Mutational analysis of a minibinder directed at the enamine deaminase RidA

This site on the bacterial enamine deaminase RidA posed a problem of mixed chemistry. Its loops and adjoining helix presented nonpolar side chains among charged groups and exposed backbone, so a partner had to cover hydrophobic surface without stranding polar atoms away from water. The starting design was a 69-residue minibinder.

Target sequence: MKKEIIVSEKMSKPLGIYSQAVKAEGTRFLFISGMTARDKDGNIVGKGDMKAQTRQVLENIKAVLDKAGATFDQIVKVTVFITDMSRFKEIHEVRAQYFKKDFPASTMVQVSGLVSPEMMIEIEAVAVLD

Starting binder sequence: GPNGEEYLYIARITIADSVSENAVKATSDAEALRKAEKIAKSFKEVAQEFAQSELQRKASAELEVRKVN

Co-folded model of the target and the binder:
């Protein structure tokens, strides 16, 4: 798997831990369902706590990556659904612990709600394995 | 509005060469500004800590709020 970060000078620059675009070369793909802040017993953790929920979501993604023999460095695209854009920093504080360099392409959108009203964030991802 | 009606606003946040627009629902101009200022503060803090460029890290956040007709 090869990953190239694409940067254009003709557009607004990214603010945060993401890239304008990622060009990936590989033969196998992992499509990761939107993960929410549910633990293995199905309980929503960190009610009202964006950092705790973001961590649980990323730990759920990590569990899938580990099972597939993959790492966060192989994630090329994320889509992030949130309920409160004023928590932008809290989300990035946690993301920085998982994405270290060559950041994925990212969409972040504020939605009126997720499956449960206590959920504040949901993340889906695509990885290129090989 | 006067009966608790919400209006839609756009908060435009500029930090150097980064521009974003965020929808804000509020019952008044004052509430919209308060909500937009919280978002802009959060974005500025991300720029300060996680920006990929020195330009963004050092820049002030510029905020413009407008009501959508």
């Amino acid at each position: 798997m090869k990953k190239e970060i694409i940067v254009s000078e003709k557009m607004s620059k990214p603010l945060g831990i993401y890239s304008q675009a990622v060009k990936a070369e590989g033969t196998r793909f992992l499509f990761i369902s939107g993960m929410t802040a549910r633990d293995k017993d199905g309980n929503i953790v960190g009610k009202g706590d964006m950092k705790a929920q973001t961590r649980q979501v990323l730990e759920n993604i990590k569990a899938v990556l580990d099972k597939a023999g993959a790492t966060f460095d192989q994630i090329v695209k994320v889509t992030v659904f949130i309920t409160d854009m004023s928590r932008f920093k809290e989300i990035h504080e946690v993301r920085a612990q998982y994405f270290k360099k060559d950041f994925p392409a990212s969409t972040m959108v504020q939605v009126s709600g997720l499956v449960s009203p206590e959920m504040m964030i949901e993340i889906e991802a695509v990885a290129v394995l090989d | 509005g006067p009966n608790g009606e919400e209006y839609l606003y756009i908060a435009r946040i500029t930090i150097a060469d980064s521009v974003s627009e965020n929808a804000v629902k509020a019952t008044s101009d004052a509430e919209a500004l308060r909500k937009a200022e919280k978002i802009a503060k959060s974005f500025k803090e991300v720029a300060q800590e996680f920006a990929q460029s020195e330009l963004q890290r050092k820049a002030s956040a510029e905020l413009e709020v407008r009501k959508v007709n």

Binding was never measured, and all structures and outcomes described here were computed predictions. Each design was made from, and compared with, the best one so far, termed the incumbent.

Design 1. The F50W variant was predicted to form a far weaker complex with the target than the incumbent did. Phe50, in the binder's first helix, had rested against target Ile17, His92, Glu93 and Ala96, whereas the variant could not be placed reliably. The larger indole probably did not fit this space.

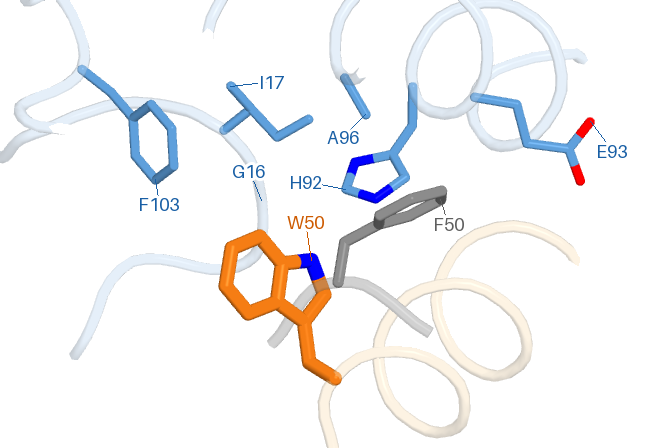
The F50W site near target Ile17, His92, Glu93 and Ala96, with the old side chain gray, the new one orange and target residues blue. Dashes in these pictures mark polar contacts in a single prediction; the discussion ignores those that don't recur across predictions.

Design 2. With S42T, the modelled interaction with the target suffered. Ser42, in the binder's first helix, had hydrogen-bonded to the backbone of target Ser86, Phe88 and Lys89. Threonine touched Ser86 and Phe88 but kept only the bond to Lys89, suggesting that its methyl group displaced the hydroxyl.

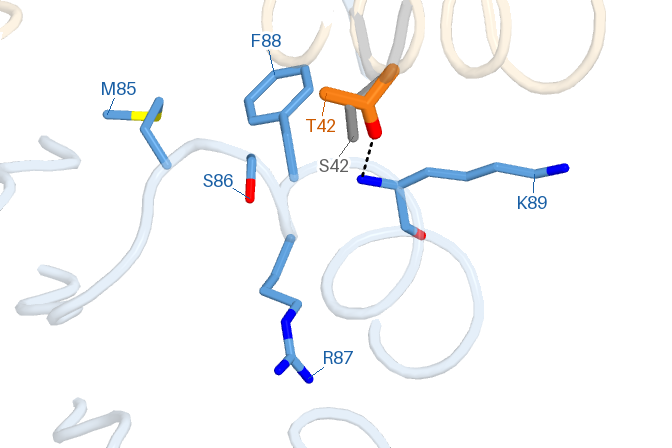
S42T beside target Ser86, Phe88 and Lys89.

Design 3. In the double mutant V46Y/Q56M, predicted binding was greatly diminished. Binder Val46, in the first helix, had contacted target Phe88, Lys89 and His92, while Gln56, in the second, had hydrogen-bonded to the backbone of target Pro14. No dependable complex emerged. Crowding by tyrosine and loss of the glutamine amide were both plausible causes, but could not be separated.

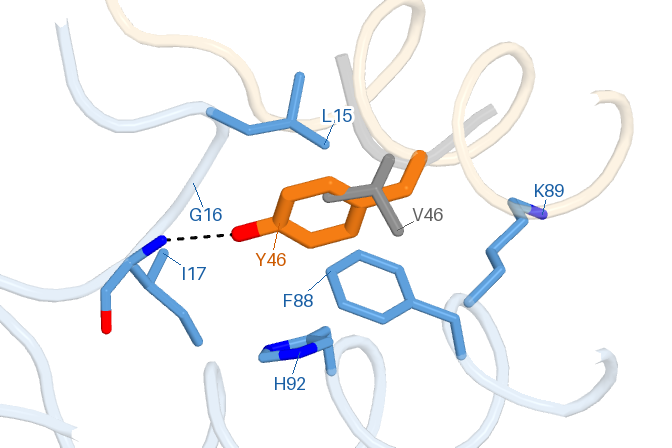
V46Y with target Phe88, Lys89 and His92.

Design 4. The F43Y mutation compromised predicted affinity. Phe43, in the binder's first helix, had lain against target Leu15, Met85 and Phe88. Tyrosine lost the Met85 contact, although binder Gln56 now reached target Leu15. The added hydroxyl was probably ill suited to this nonpolar patch.

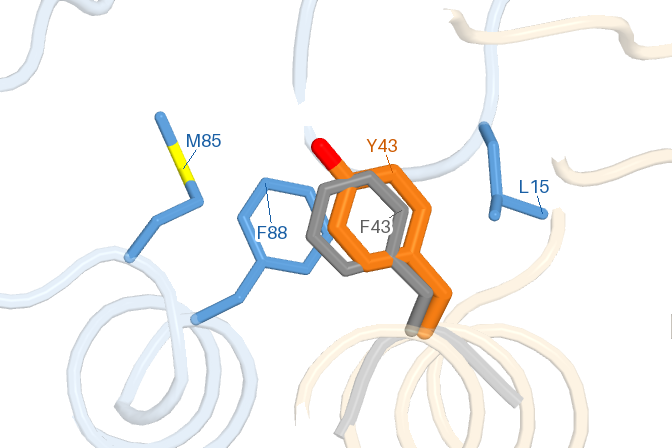
F43Y among target Leu15, Met85 and Phe88.

Design 5. The D17E variant looked, in the model, like neither a better nor a worse binder than the incumbent. Binder loop residue Asp17 had hydrogen-bonded through its backbone to target Ser12 and Lys13, whereas glutamate simply leaned on Ser12. Other contacts also shifted, and gains such as a salt bridge from binder Glu45 to target Lys89 may have offset the losses. The mutation was not kept.

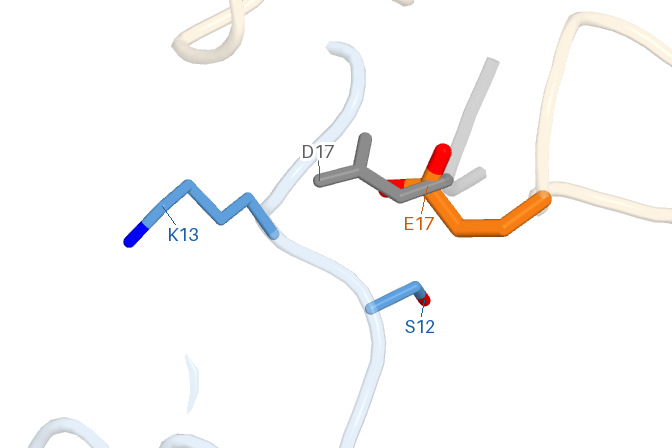
D17E beside target Ser12 and Lys13.

Design 6. Next came V19Y, which tended to leave predicted binding alone. Val19, in the binder's second strand, had hydrogen-bonded through its backbone to target Ser12. Tyrosine kept that bond and added packing against Ser12, but binder Asp17 lost its own bond to that residue. The exchange appeared roughly even, and the starting design remained the incumbent.

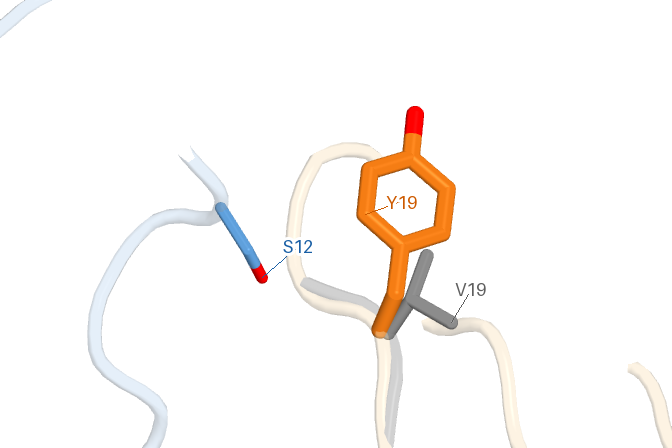
V19Y beside target Ser12.

Design 7. The S18Q/S42N variant was predicted to bind the target far less tightly than the incumbent. Ser18, in the binder's second strand, had hydrogen-bonded to the backbone of target Lys13, and binder Ser42 to that of target Ser86, Phe88 and Lys89. The variant's placement was uncertain. Longer amide side chains may have overshot these close backbone partners, though neither mutation was tested alone.

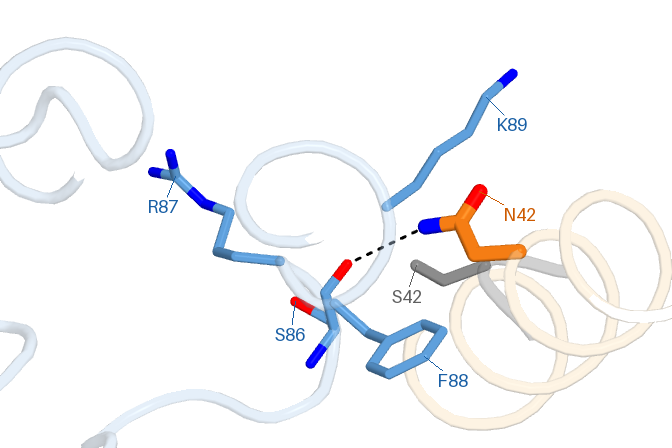
S42N with target Ser86, Arg87, Phe88 and Lys89.

Design 8. With S42W, the computed interaction suffered severely. Tryptophan replaced the binder hydroxyl that had engaged the backbone at the start of the target helix, and no convincing binding mode remained. Together with the threonine result, this suggested a position with room only for a small hydrogen-bonding group.

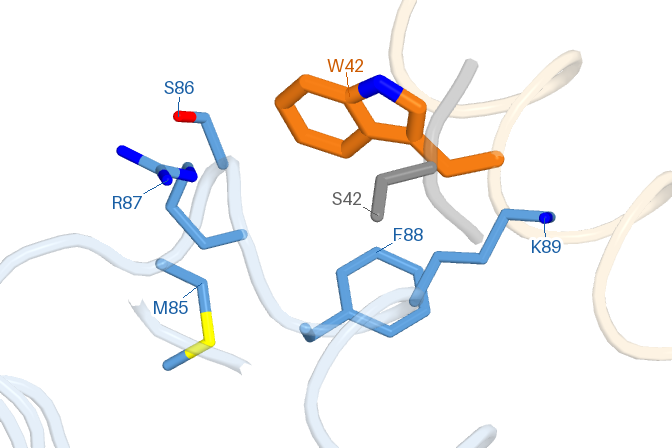
S42W with target residues Met85 through Lys89.

Design 9. In mutant Q56E, predicted binding was sharply diminished. Binder Gln56 had bonded to the backbone of target Pro14, and the variant yielded no trustworthy arrangement. Glutamate is similar in size but charged, and cannot donate a hydrogen bond to a carbonyl, which may explain the loss.

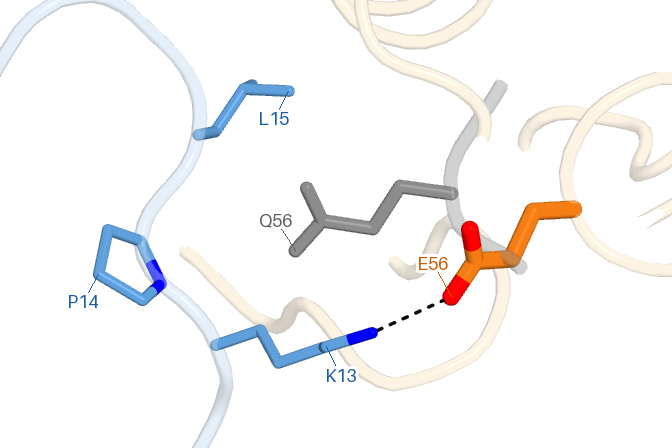
Q56E near target Lys13, Pro14 and Leu15.

Design 10. The paired mutations N22F and Q52D severely compromised expected affinity. Asn22, in the binder's second strand, had only grazed target Met85. Binder loop residue Gln52 had hydrogen-bonded to the backbone of target Gly16 and Tyr18 and rested on Phe103. The variant could not be docked with confidence. The shorter aspartate plausibly failed to replace those bonds, but an effect of N22F could not be excluded.

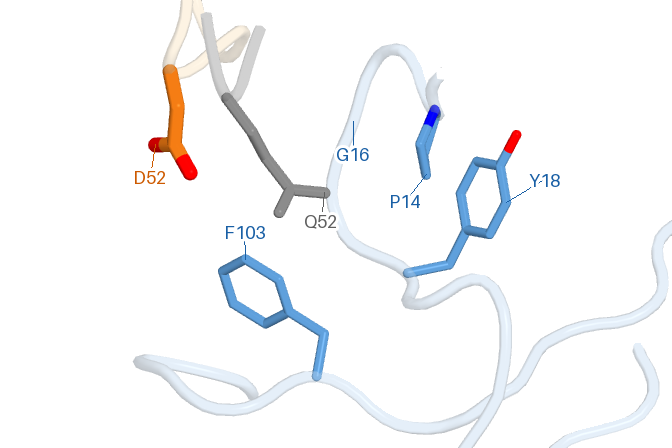
Q52D with target Pro14, Gly16, Tyr18 and Phe103.

Design 11. The D17Q variant looked like a worse binder than the incumbent in the prediction. The binder's backbone bonds to target Ser12 and Lys13 disappeared, and glutamine found no lasting contact. The surrounding shifts resembled those with D17E, so the difference may have lain in the missing Ser12 contact or the lost negative charge.

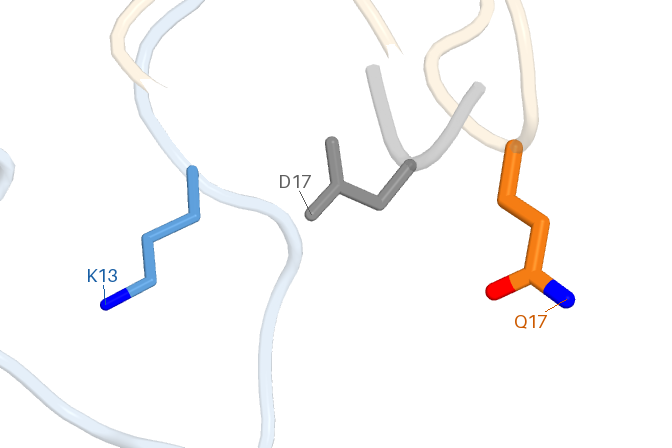
D17Q beside target Lys13.

Design 12. Next came F43L, which worsened predicted binding greatly. The binder's aromatic ring had spanned target Leu15, Met85 and Phe88, and with leucine no well-defined complex was obtained. Hydrophobicity alone seemed insufficient without the ring's reach and flat face.

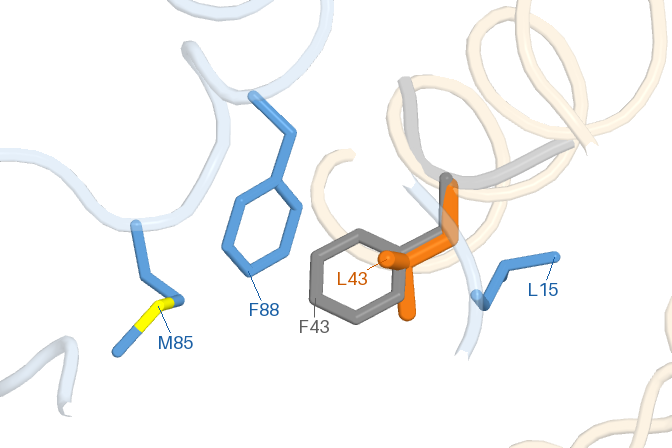
F43L among target Leu15, Met85 and Phe88.

Design 13. The S18H variant was predicted to form a tighter complex than the incumbent. Binder Ser18 had bonded to the backbone of target Lys13, whereas histidine lay against target Leu15, as binder Ile15 and Ala47 now also did. Binder Asp17 exchanged its backbone bonds for packing against target Ser12. Fuller burial of Leu15 apparently outweighed the lost hydrogen bonds, and this design became the incumbent.

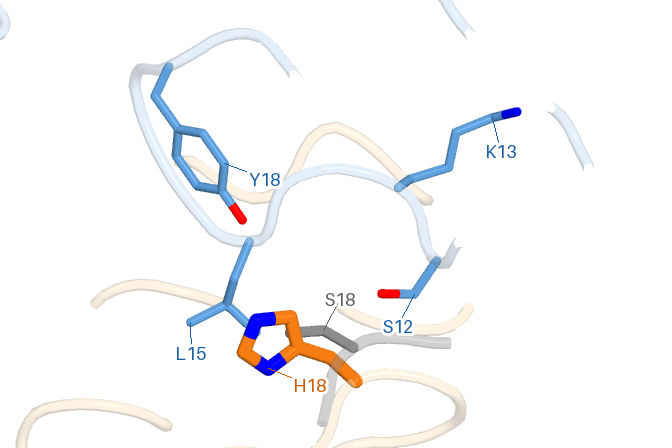
S18H with target Ser12, Lys13, Leu15 and Tyr18.

Design 14. With Q56L added, the modelled interaction benefited. In the incumbent, binder Gln56 had contacted target Lys13 and Leu15 and bonded to the Lys13 backbone. Leucine kept the packing without the bond. Binder Phe43 regained target Leu15, while some contacts elsewhere lapsed. A nonpolar side chain probably suited Leu15 and the aliphatic stem of Lys13, and would cost less to bury than glutamine or the glutamate tried earlier. Q56L was carried forward.

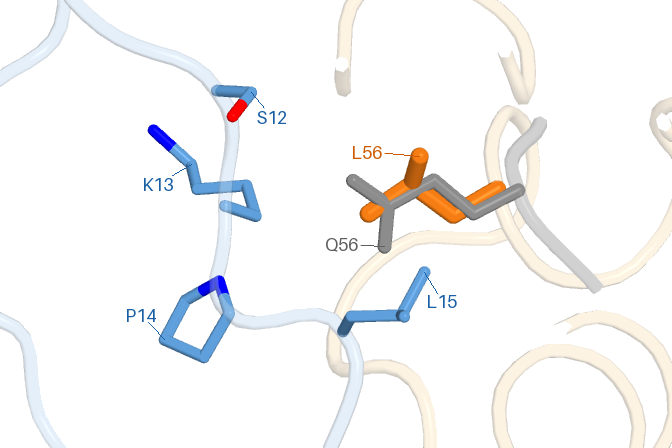
Q56L near target Lys13, Pro14 and Leu15.

Design 15. In the double mutant V46A/A51G, predicted binding was enhanced. Binder Ala46 retained valine's contacts with target Phe88 and Lys89 but not His92. Binder loop residue Ala51 had touched target Leu15 and shared a backbone hydrogen bond with it, whereas glycine only brushed Pro14 and Leu15. Binder Ile15, His18 and Ser42 gained contacts with target Leu15, Ser12 and Ser86, respectively. The smaller residues may have let the binder settle closer, although neither could be credited alone. Both were kept.

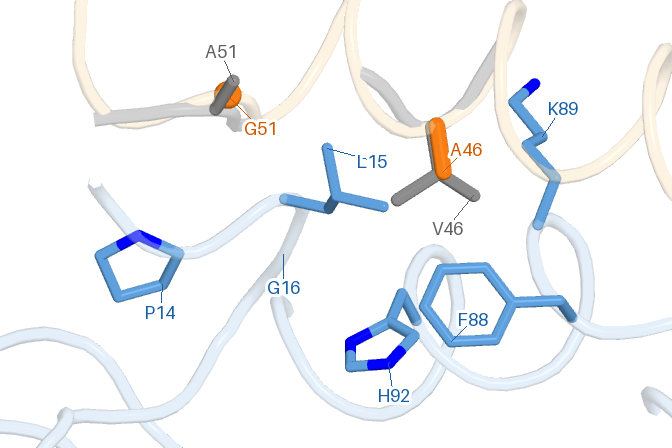
V46A and A51G with target Pro14, Leu15, Phe88, Lys89 and His92.

Design 16. The F43W mutation compromised computed affinity. Like binder Phe43, tryptophan touched target Leu15, Met85 and Phe88. However, binder Ile15 and Leu56 lost target Leu15, and binder His18 lost target Ser12. The larger ring may have propped the surfaces apart, and the incumbent was retained.

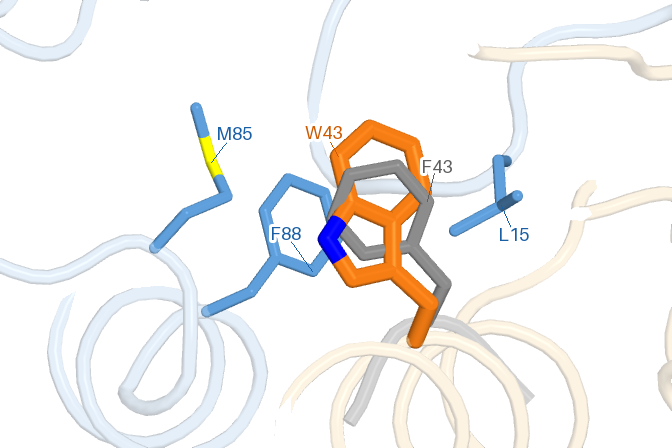
F43W among target Leu15, Met85 and Phe88.

The best design overall carried S18H, V46A, A51G and Q56L. Its interface was modelled with confidence, and it was predicted to bind far better than the starting design.

Final binder sequence: GPNGEEYLYIARITIADHVSENAVKATSDAEALRKAEKIAKSFKEAAQEFGQSELLRKASAELEVRKVN

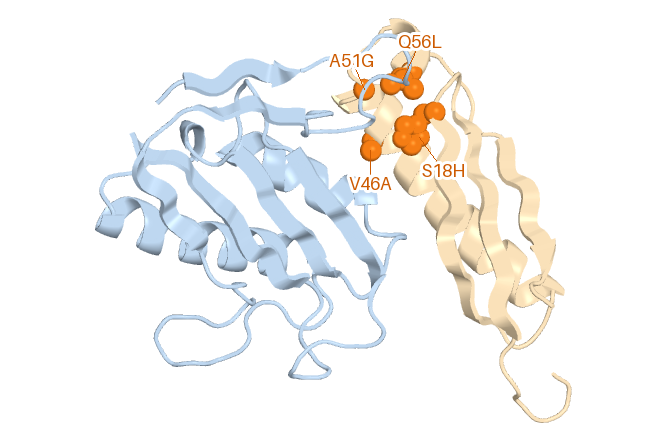
The whole final complex, with the target pale blue, the binder pale orange and side chains that differ from the start as orange spheres.

The predictions favored a binder that enclosed target Leu15, here with Ile15, His18, Phe43, Ala47 and Leu56, while hydrogen-bonding to exposed target backbone through Ser42 and Gln52. In the binder's first helix, they preferred serine at 42, phenylalanine at 43 against target Met85 and Phe88, and phenylalanine at 50 against target Ile17 and His92. They also favored small residues at binder positions 46 and 51, tested as a pair, and a nonpolar one at 56. They argued against added bulk at 42 or 50, a smaller, larger or hydroxylated side chain at 43, and, in the starting background, glutamine at 17 or negative charge at 56. Tyrosine at 46 and aspartate at 52 were also suspect, although each was seen only alongside another mutation.